The target is a resolvase/invertase-type recombinase catalytic domain-containing protein from Streptomycetaceae.

Target sequence: MIGMPCGATRTSRRSRSAPPRWTKLEPTMTAATVAYVYDRHATTATGMLNARMDACTAYMEAKGWAGGGRWLDIGDDALSDNRRPAFDAMLNAIHAAGTAVERVVLVADWDRLSRDPAACGLLTRRVLLLGARVETTLGEHRRPGASLIERARLDGAPITA

Starting minibinder sequence: MSDSYSKEQLKSLIEQFKSLAKEAKKEFKEKSKNDSDLSESDLEQVLDWLVKNQKEELKYKFKDDDDIDIEKYYKEFKKEIFSL

In silico complex, binder last:
Amino acid sequence: MIGMPCGATRTSRRSRSAPPRWTKLEPTMTAATVAYVYDRHATTATGMLNARMDACTAYMEAKGWAGGGRWLDIGDDALSDNRRPAFDAMLNAIHAAGTAVERVVLVADWDRLSRDPAACGLLTRRVLLLGARVETTLGEHRRPGASLIERARLDGAPITA
Amino acid sequence: MSDSYSKEQLKSLIEQFKSLAKEAKKEFKEKSKNDSDLSESDLEQVLDWLVKNQKEELKYKFKDDDDIDIEKYYKEFKKEIFSL
Repeated sequence: MIGMPCGATRTSRRSRSAPPRWTKLEPTMTAATVAYVYDRHATTATGMLNARMDACTAYMEAKGWAGGGRWLDIGDDALSDNRRPAFDAMLNAIHAAGTAVERVVLVADWDRLSRDPAACGLLTRRVLLLGARVETTLGEHRRPGASLIERARLDGAPITA
Repeated sequence: MSDSYSKEQLKSLIEQFKSLAKEAKKEFKEKSKNDSDLSESDLEQVLDWLVKNQKEELKYKFKDDDDIDIEKYYKEFKKEIFSL
């Protein structure tokens, strides 16, 4: 079981009549999308949690996305809007992964972030600020601006350019 | 006294925002070479926007942590990014 190889180290020591064609050396690695599955679950009955996790897995597989882990806040942590340790750890992982890959937080629905619209918006903003997007298994999404300057402008910063 | 989770997350949040500030400065430098409409005032607005966001995140995240002095941390962030 091996992921996509990182290549480009194949050596060719010949004079080129055309520009080097490094595409033969390795696949383009910048196109990969990594999905970080998030859920929260406050009760001991796991049927709905399992169904939502299955929906996320099927969605990822249909999209061809790589897995960035399953991040789950349980019990009292699922009920708190500001003390989500698994959500926080997920954001740390997204930040550490860097911007070379497309990073998606995947939830079954918006309620997985919060049933409070203001809190849902704040949690979404944390994801967008890092340059990742949020997507539901219904295909709904929120995308960050393409750059920090654009993100600031879209968020109302008085940028003239 | 804050627990270890809160102290760890405070540190991580601060580092994330420092990383974003470095990214903004790099982006400004790159774009200002090719876009004469982009000014130093625009960079200042992006950095002010980051300070505002960090302050809001600190307040929200640690609203139940009485022993975390969020004022100290966002003031240090502001000083650091505008002094670079």

All structures and binding outcomes here are computed predictions, not experimental measurements.

## Design 1: Y60F

Tyr60, in the binder's second helix, rests against the target's Asp81, Asn82 and Leu122. With Y60F, the modelled interface improves, and this becomes the working design. Phe60 keeps those neighbours and adds Ala119. Removing the hydroxyl probably suits this partly nonpolar patch while preserving the ring's fit.

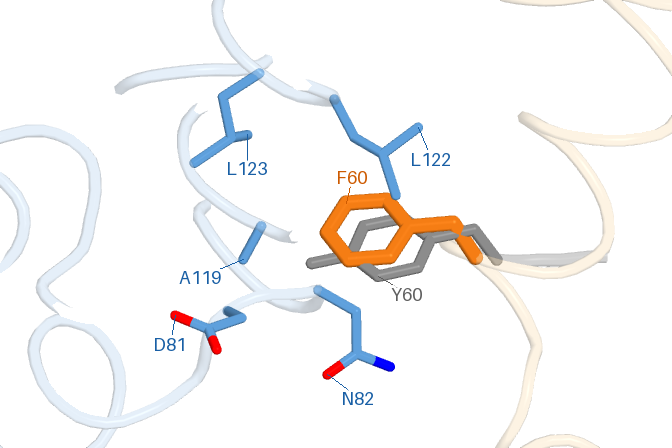
Y60F beside the target's Asp81, Asn82, Ala119 and Leu122, with the old side chain gray, the new one orange and target residues blue. Here and below, any dashes link polar atoms that lie close in one sampled model; a bond that most other predictions lack is treated as absent in the text.

## Design 2: K31E

In the binder's first helix, Lys31 hydrogen-bonds to the target's Ser147. K31E scores about level with the working design and is not kept. Glu31 trades that bond for contact with Ile149, suggesting that the lysine is dispensable.

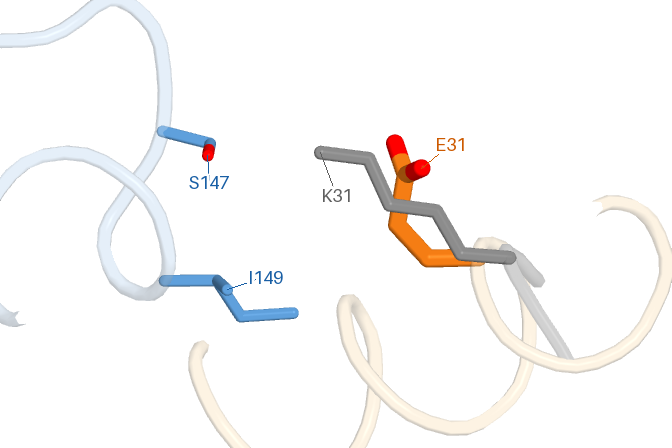
K31E near the target's Ser147 and Ile149.

## Design 3: E57R

The binder's Glu57 forms a salt bridge with the target's Arg126. E57R comes out far behind in the prediction and is dropped. Arg57 still touches Arg126, but the bridge is gone, as is the hydrogen bond from the binder's Gln16 to that residue. Repulsion between the arginines is the likely cause.

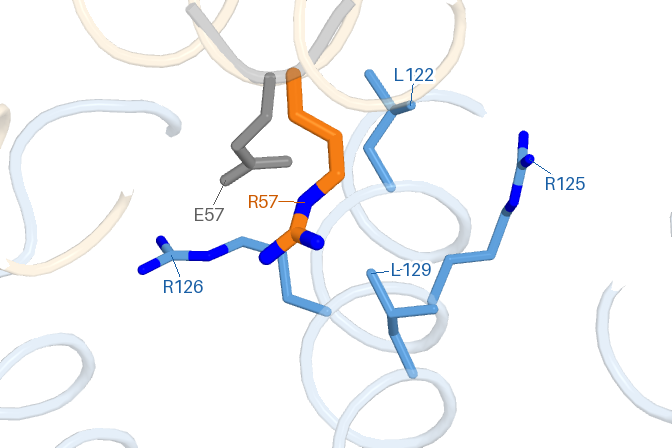
E57R among the target's Leu122, Arg125, Arg126 and Leu129.

## Design 4: S19D

Ser19, on the binder's first helix, only grazes the target's His95. S19D leaves the prediction essentially unchanged, so serine stays. Asp19 leans against His95 and hydrogen-bonds to it, but an exposed polar contact may gain little over bonding to water.

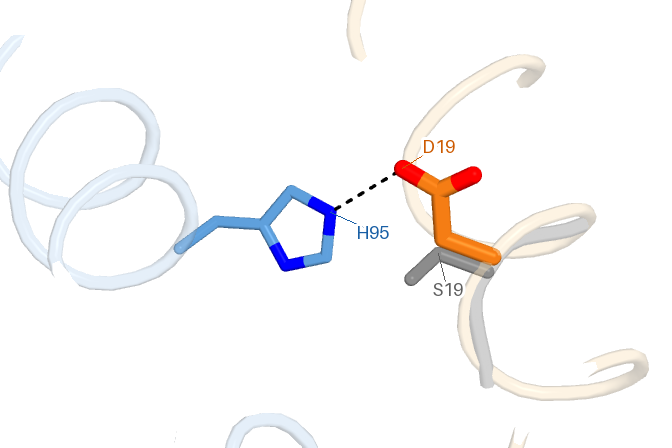
S19D next to the target's His95.

## Design 5: K63E

The binder's loop residue Lys63 lies against the target's Asn82. The modelled interface holds steady with K63E, which is not adopted. Glu63 makes no lasting contact, and the binder's Asp64 and Lys61 backbone lose hydrogen bonds to Asn82. These peripheral interactions seem to contribute little.

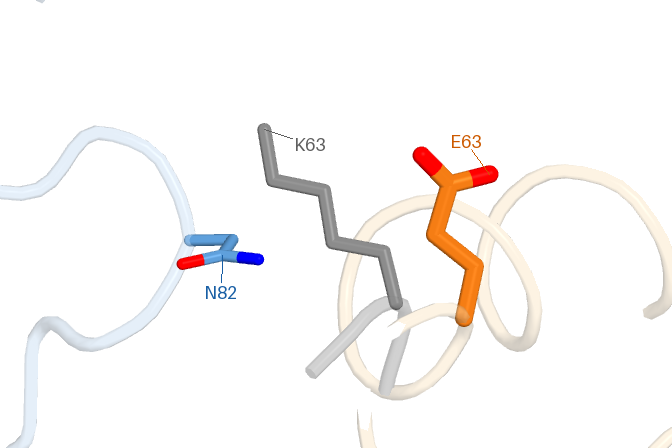
K63E near the target's Asn82.

## Design 6: Q45A

Gln45, in the binder's second helix, touches the target's Pro158. Q45A ties with the working design, which stays as it is. Ala45 still reaches the proline, so the glutamine's amide appears unnecessary.

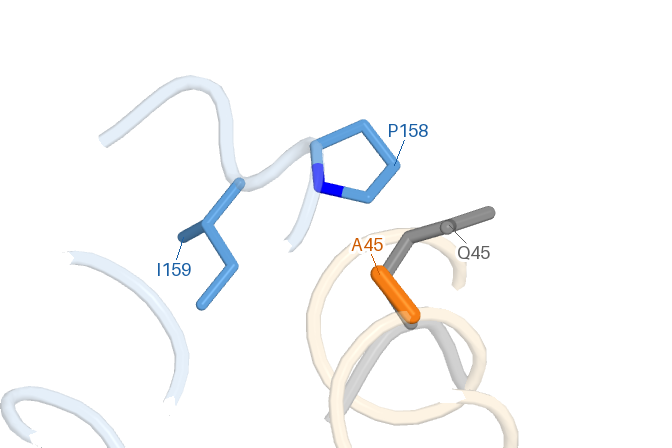
Q45A beside the target's Pro158 and Ile159.

## Design 7: Y5N+A24S+K61Y+D64V

The binder's Tyr5 lies along the target's Arg83 and Pro85 and hydrogen-bonds to Asp88 and the Arg84 backbone. Ala24 touches Leu148, Lys61 forms a salt bridge with Asp88, and both Lys61 and Asp64 bond to Asn82.

The combination scores far below the working design and is discarded. No reliable binding arrangement emerges, so new contacts cannot be read. Disturbing both Tyr5 and Lys61 may undo the hold around Asp88, but no mutation is isolated.

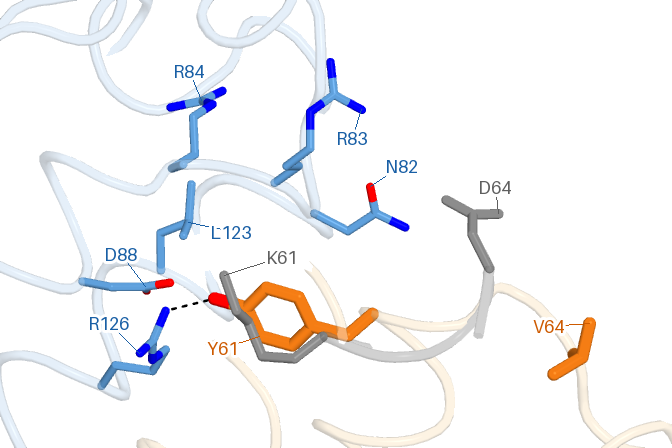
K61Y and D64V near the target's Asn82, Arg83, Arg84 and Asp88.

## Design 8: D37P+L38I+D42N+E57W

On the binder, Asp37 brushes the target's Ala161, and Leu38 touches Ile149 and Ala161. Asp42 contacts Ile159 and hydrogen-bonds to Thr160, while Glu57 pairs with Arg126.

The prediction barely moves, and nothing is carried forward. Pro37 has no stable partner, Ile38 retains Ile149, and Asn42 loses the Thr160 bonds. Trp57 spreads over Leu122, Leu123 and Arg126. Its nonpolar surface may offset the losses, suggesting that the salt bridge is replaceable.

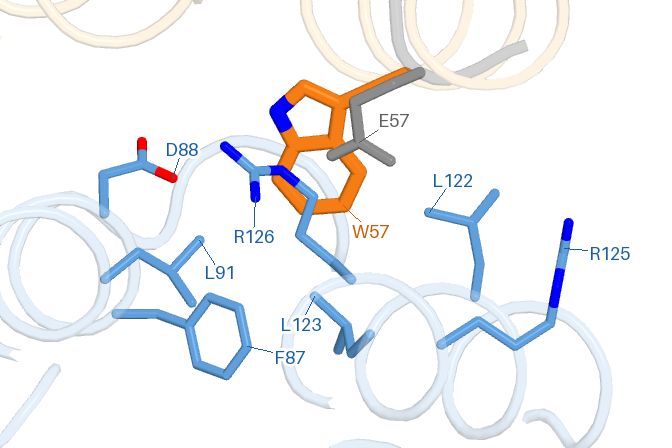
E57W among the target's Leu122, Leu123, Arg125 and Arg126.

## Design 9: D3S+Q45A+F60W+E71D

The binder's Asp3 forms a salt bridge with the target's Arg83, Gln45 touches Pro158, and Phe60 sits against Asp81, Asn82, Ala119 and Leu122. Glu71 has no consistent target contact.

The modelled interface deteriorates sharply, and the set is dropped. Ser3 loses the bridge, Trp60 exchanges Ala119 for Leu123, and Asp71 remains unengaged. Since Q45A was neutral alone, the lost charge pair and the bulkier ring are the likelier causes.

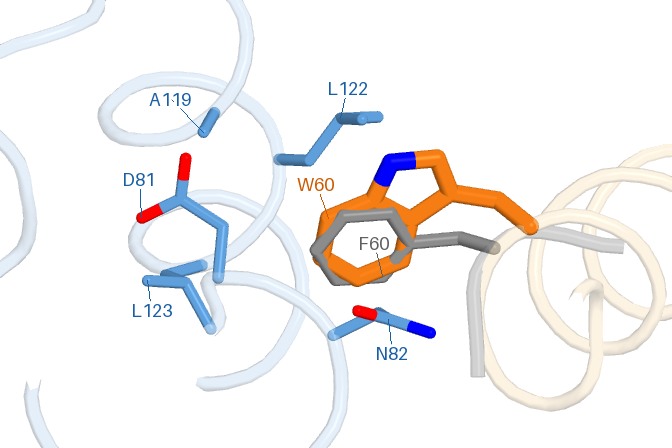
F60W beside the target's Asp81, Asn82, Ala119, Leu122 and Leu123.

## Design 10: D37E+L38I+E56H+K63Q

The binder's Asp37 and Leu38 sit by the target's Ala161, with Leu38 also touching Ile149. Glu56 forms a salt bridge with Arg125, and Lys63 meets Asn82.

This design falls behind in the prediction and is set aside. Glu37 skims Arg153 and Ile38 keeps Ile149, while His56 and Gln63 disengage. The binder's Asp42 also leaves Ile159 and Thr160 for Arg153. That shift or the lost Arg125 bridge could be responsible.

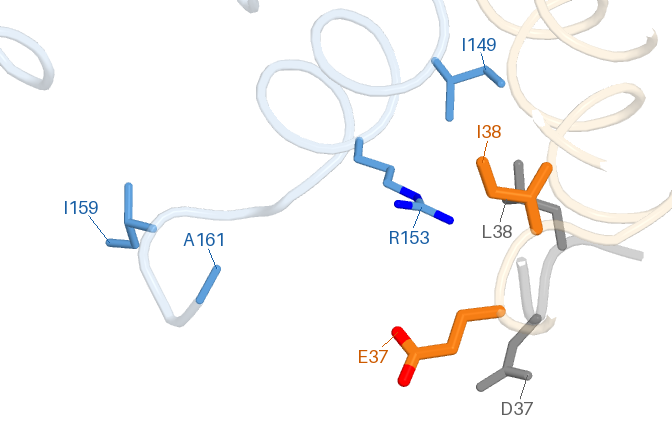
L38I and D37E near the target's Ile149, Arg153, Ile159 and Ala161.

## Design 11: E27D+K31E+E57Q+K59E

The binder's Glu27 hydrogen-bonds to the target's Ser147 and the backbone of Leu148 and Ile149. Lys31 also bonds to Ser147, Glu57 pairs with Arg126, and Lys59 has no regular partner.

The combination comes out ahead in the prediction and becomes the working design. Asp27 keeps the Leu148 backbone bond, Glu31 bonds to Ser147 and touches Ile149, and Glu59 stays clear. Gln57 lies against Arg126 and bonds to the Leu122 backbone. The binder's Leu20 now reaches Leu130, and Phe60 reaches Leu123. Closer nonpolar packing may explain the gain, but no single mutation can take credit, and K31E alone was neutral.

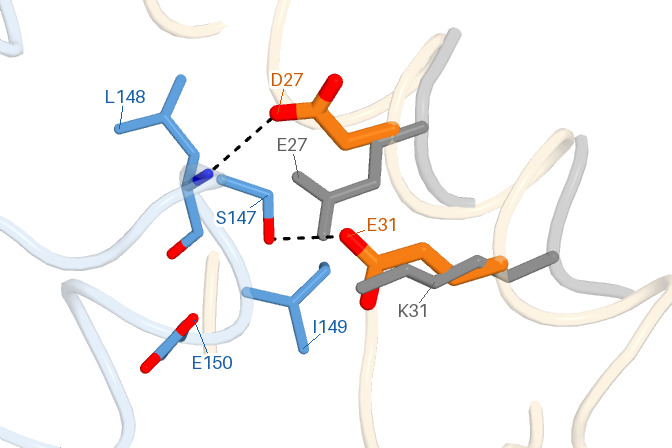
E27D and K31E beside the target's Ser147, Leu148 and Ile149.

## Design 12: Q16E+L20S+D27L+D37E

The binder's Gln16 hydrogen-bonds to the target's Asn92 and Arg126 and touches His95. Leu20 nestles among Leu129, Leu130 and Leu148, Asp27 bonds to the Leu148 backbone, and Asp37 grazes Thr160.

The result scores far below the working design and is not kept. The binder shifts position, and its Tyr5 slips off Arg83 and Pro85. Glu16 forms a salt bridge with Arg126 and Leu27 touches Leu148, but Ser20 and Glu37 have no lasting contact. Withdrawing Leu20 from the leucine cluster is a plausible cause, though untested alone.

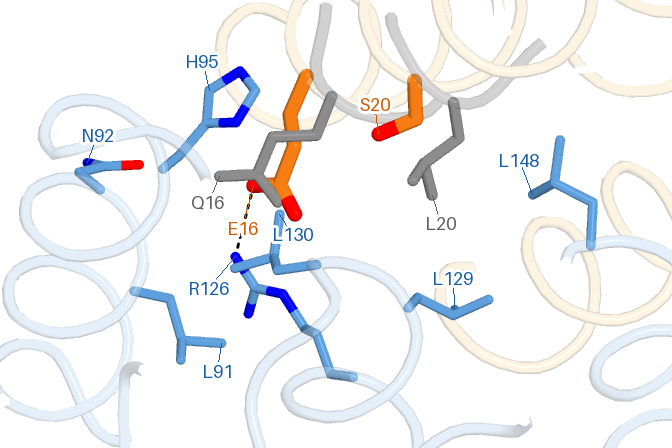
Q16E and L20S near the target's Asn92, His95, Arg126, Leu129, Leu130 and Leu148.

## Design 13: A24R+D37E+F60N+K63E

The binder's Ala24 sits against the target's Leu148, and Asp37 brushes Thr160. Phe60 covers the patch around Ala119, Leu122 and Leu123, while Lys63 touches Asn82.

The modelled interface deteriorates badly, with no dependable placement of the binder, and the mutations are dropped. K63E was tolerated earlier, so crowding by Arg24 or loss of the Phe60 ring seems more likely to blame.

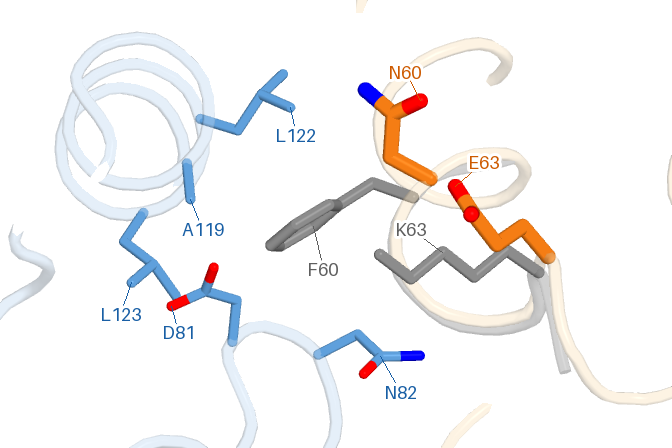
F60N and K63E laid onto the earlier design's pose, near the target's Asp81, Asn82 and Leu122.

## Design 14: D27E+Q45G+V46I+F60Y

The binder's Asp27 meets the target's Ser147 and Leu148, and Gln45 touches Pro158. Val46 fits among Ile149, Ala152 and Ile159, and Phe60 lies between Asp81 and Leu123.

These mutations score below the working design and are not retained. Glu27 regains the Ile149 backbone bond and Tyr60 bonds to the Asp81 backbone. However, Gly45 hardly reaches Pro158, Ile46 loses Ala152, and the binder's Leu20 and Ala24 lose Leu130 and Leu148, respectively. Looser packing may outweigh the added bonds, and glycine may weaken the helix.

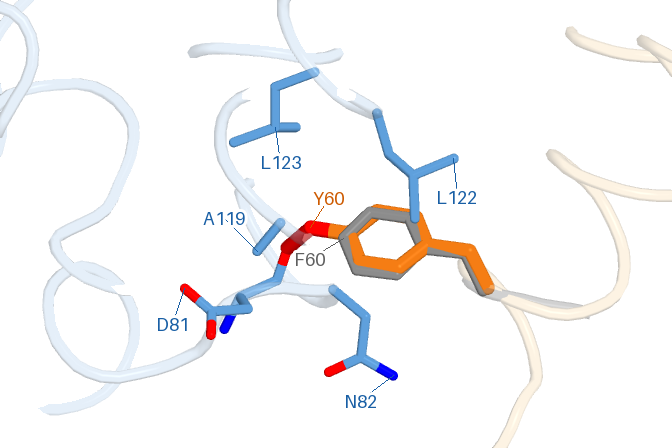
F60Y beside the target's Asp81, Asn82, Ala119, Leu122 and Leu123.

## Design 15: D42F

The binder's Asp42 touches the target's Ile159 and hydrogen-bonds to Thr160. D42F comes out behind in the prediction, so aspartate stays. Phe42 contacts Ile149, Arg153 and Ile159, but the Thr160 bonds vanish and the binder's Val46 loses both isoleucines. The ring probably displaces existing packing, since Design 8 tolerated losing those bonds.

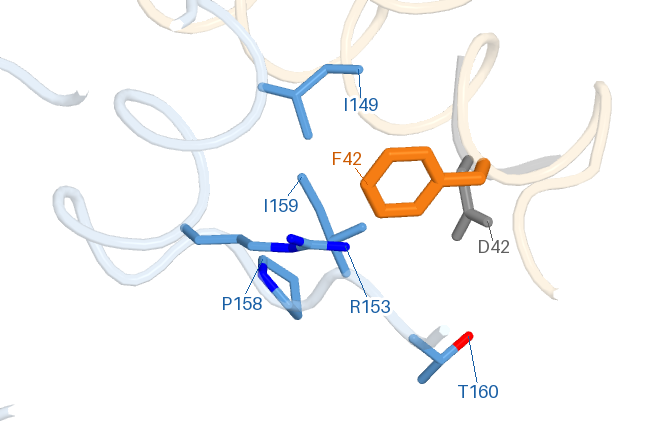
D42F among the target's Ile149, Arg153, Ile159 and Thr160.

## What the predictions favor

The best is Design 11, carrying E27D+K31E+E57Q+K59E+Y60F, and it scores far above the start in predicted binding.

Final sequence: MSDSYSKEQLKSLIEQFKSLAKEAKKDFKEESKNDSDLSESDLEQVLDWLVKNQKEQLEFKFKDDDDIDIEKYYKEFKKEIFSL

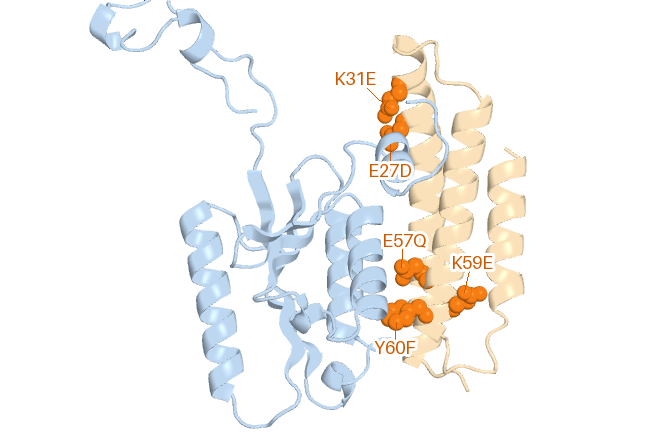
The final complex, target pale blue and binder pale orange, with side chains that differ from the start as orange spheres.

The predictions favor closely fitted nonpolar side chains. The binder's Phe17, Leu20, Ala24 and Trp49 cover the target's surface around Leu129 and Leu148, and Val46 meets Ile149, Ala152 and Ile159. Phe17 and Trp49 were never varied, so their importance is inferred from contacts. At binder position 60, phenylalanine is preferred over tyrosine for the patch by Ala119 and Leu122.

Polar contacts frame this core. The binder's Asp3 pairs with the target's Arg83, Tyr5 and Lys61 hold Asp88, Gln16 links Asn92 and Arg126, and Asp27 bonds to the Leu148 backbone. Position 57 accommodates acidic or neutral residues beside Arg126, while positions 19, 31, 45 and 63 tolerate the single mutations tried.

The clearest things to avoid are positive charge at binder position 57 and a bulky ring at 42. Combined mutations also caution, less directly, against shrinking Leu20, crowding position 24, replacing Phe60 or stripping the contacts around the target's Arg83 and Asp88.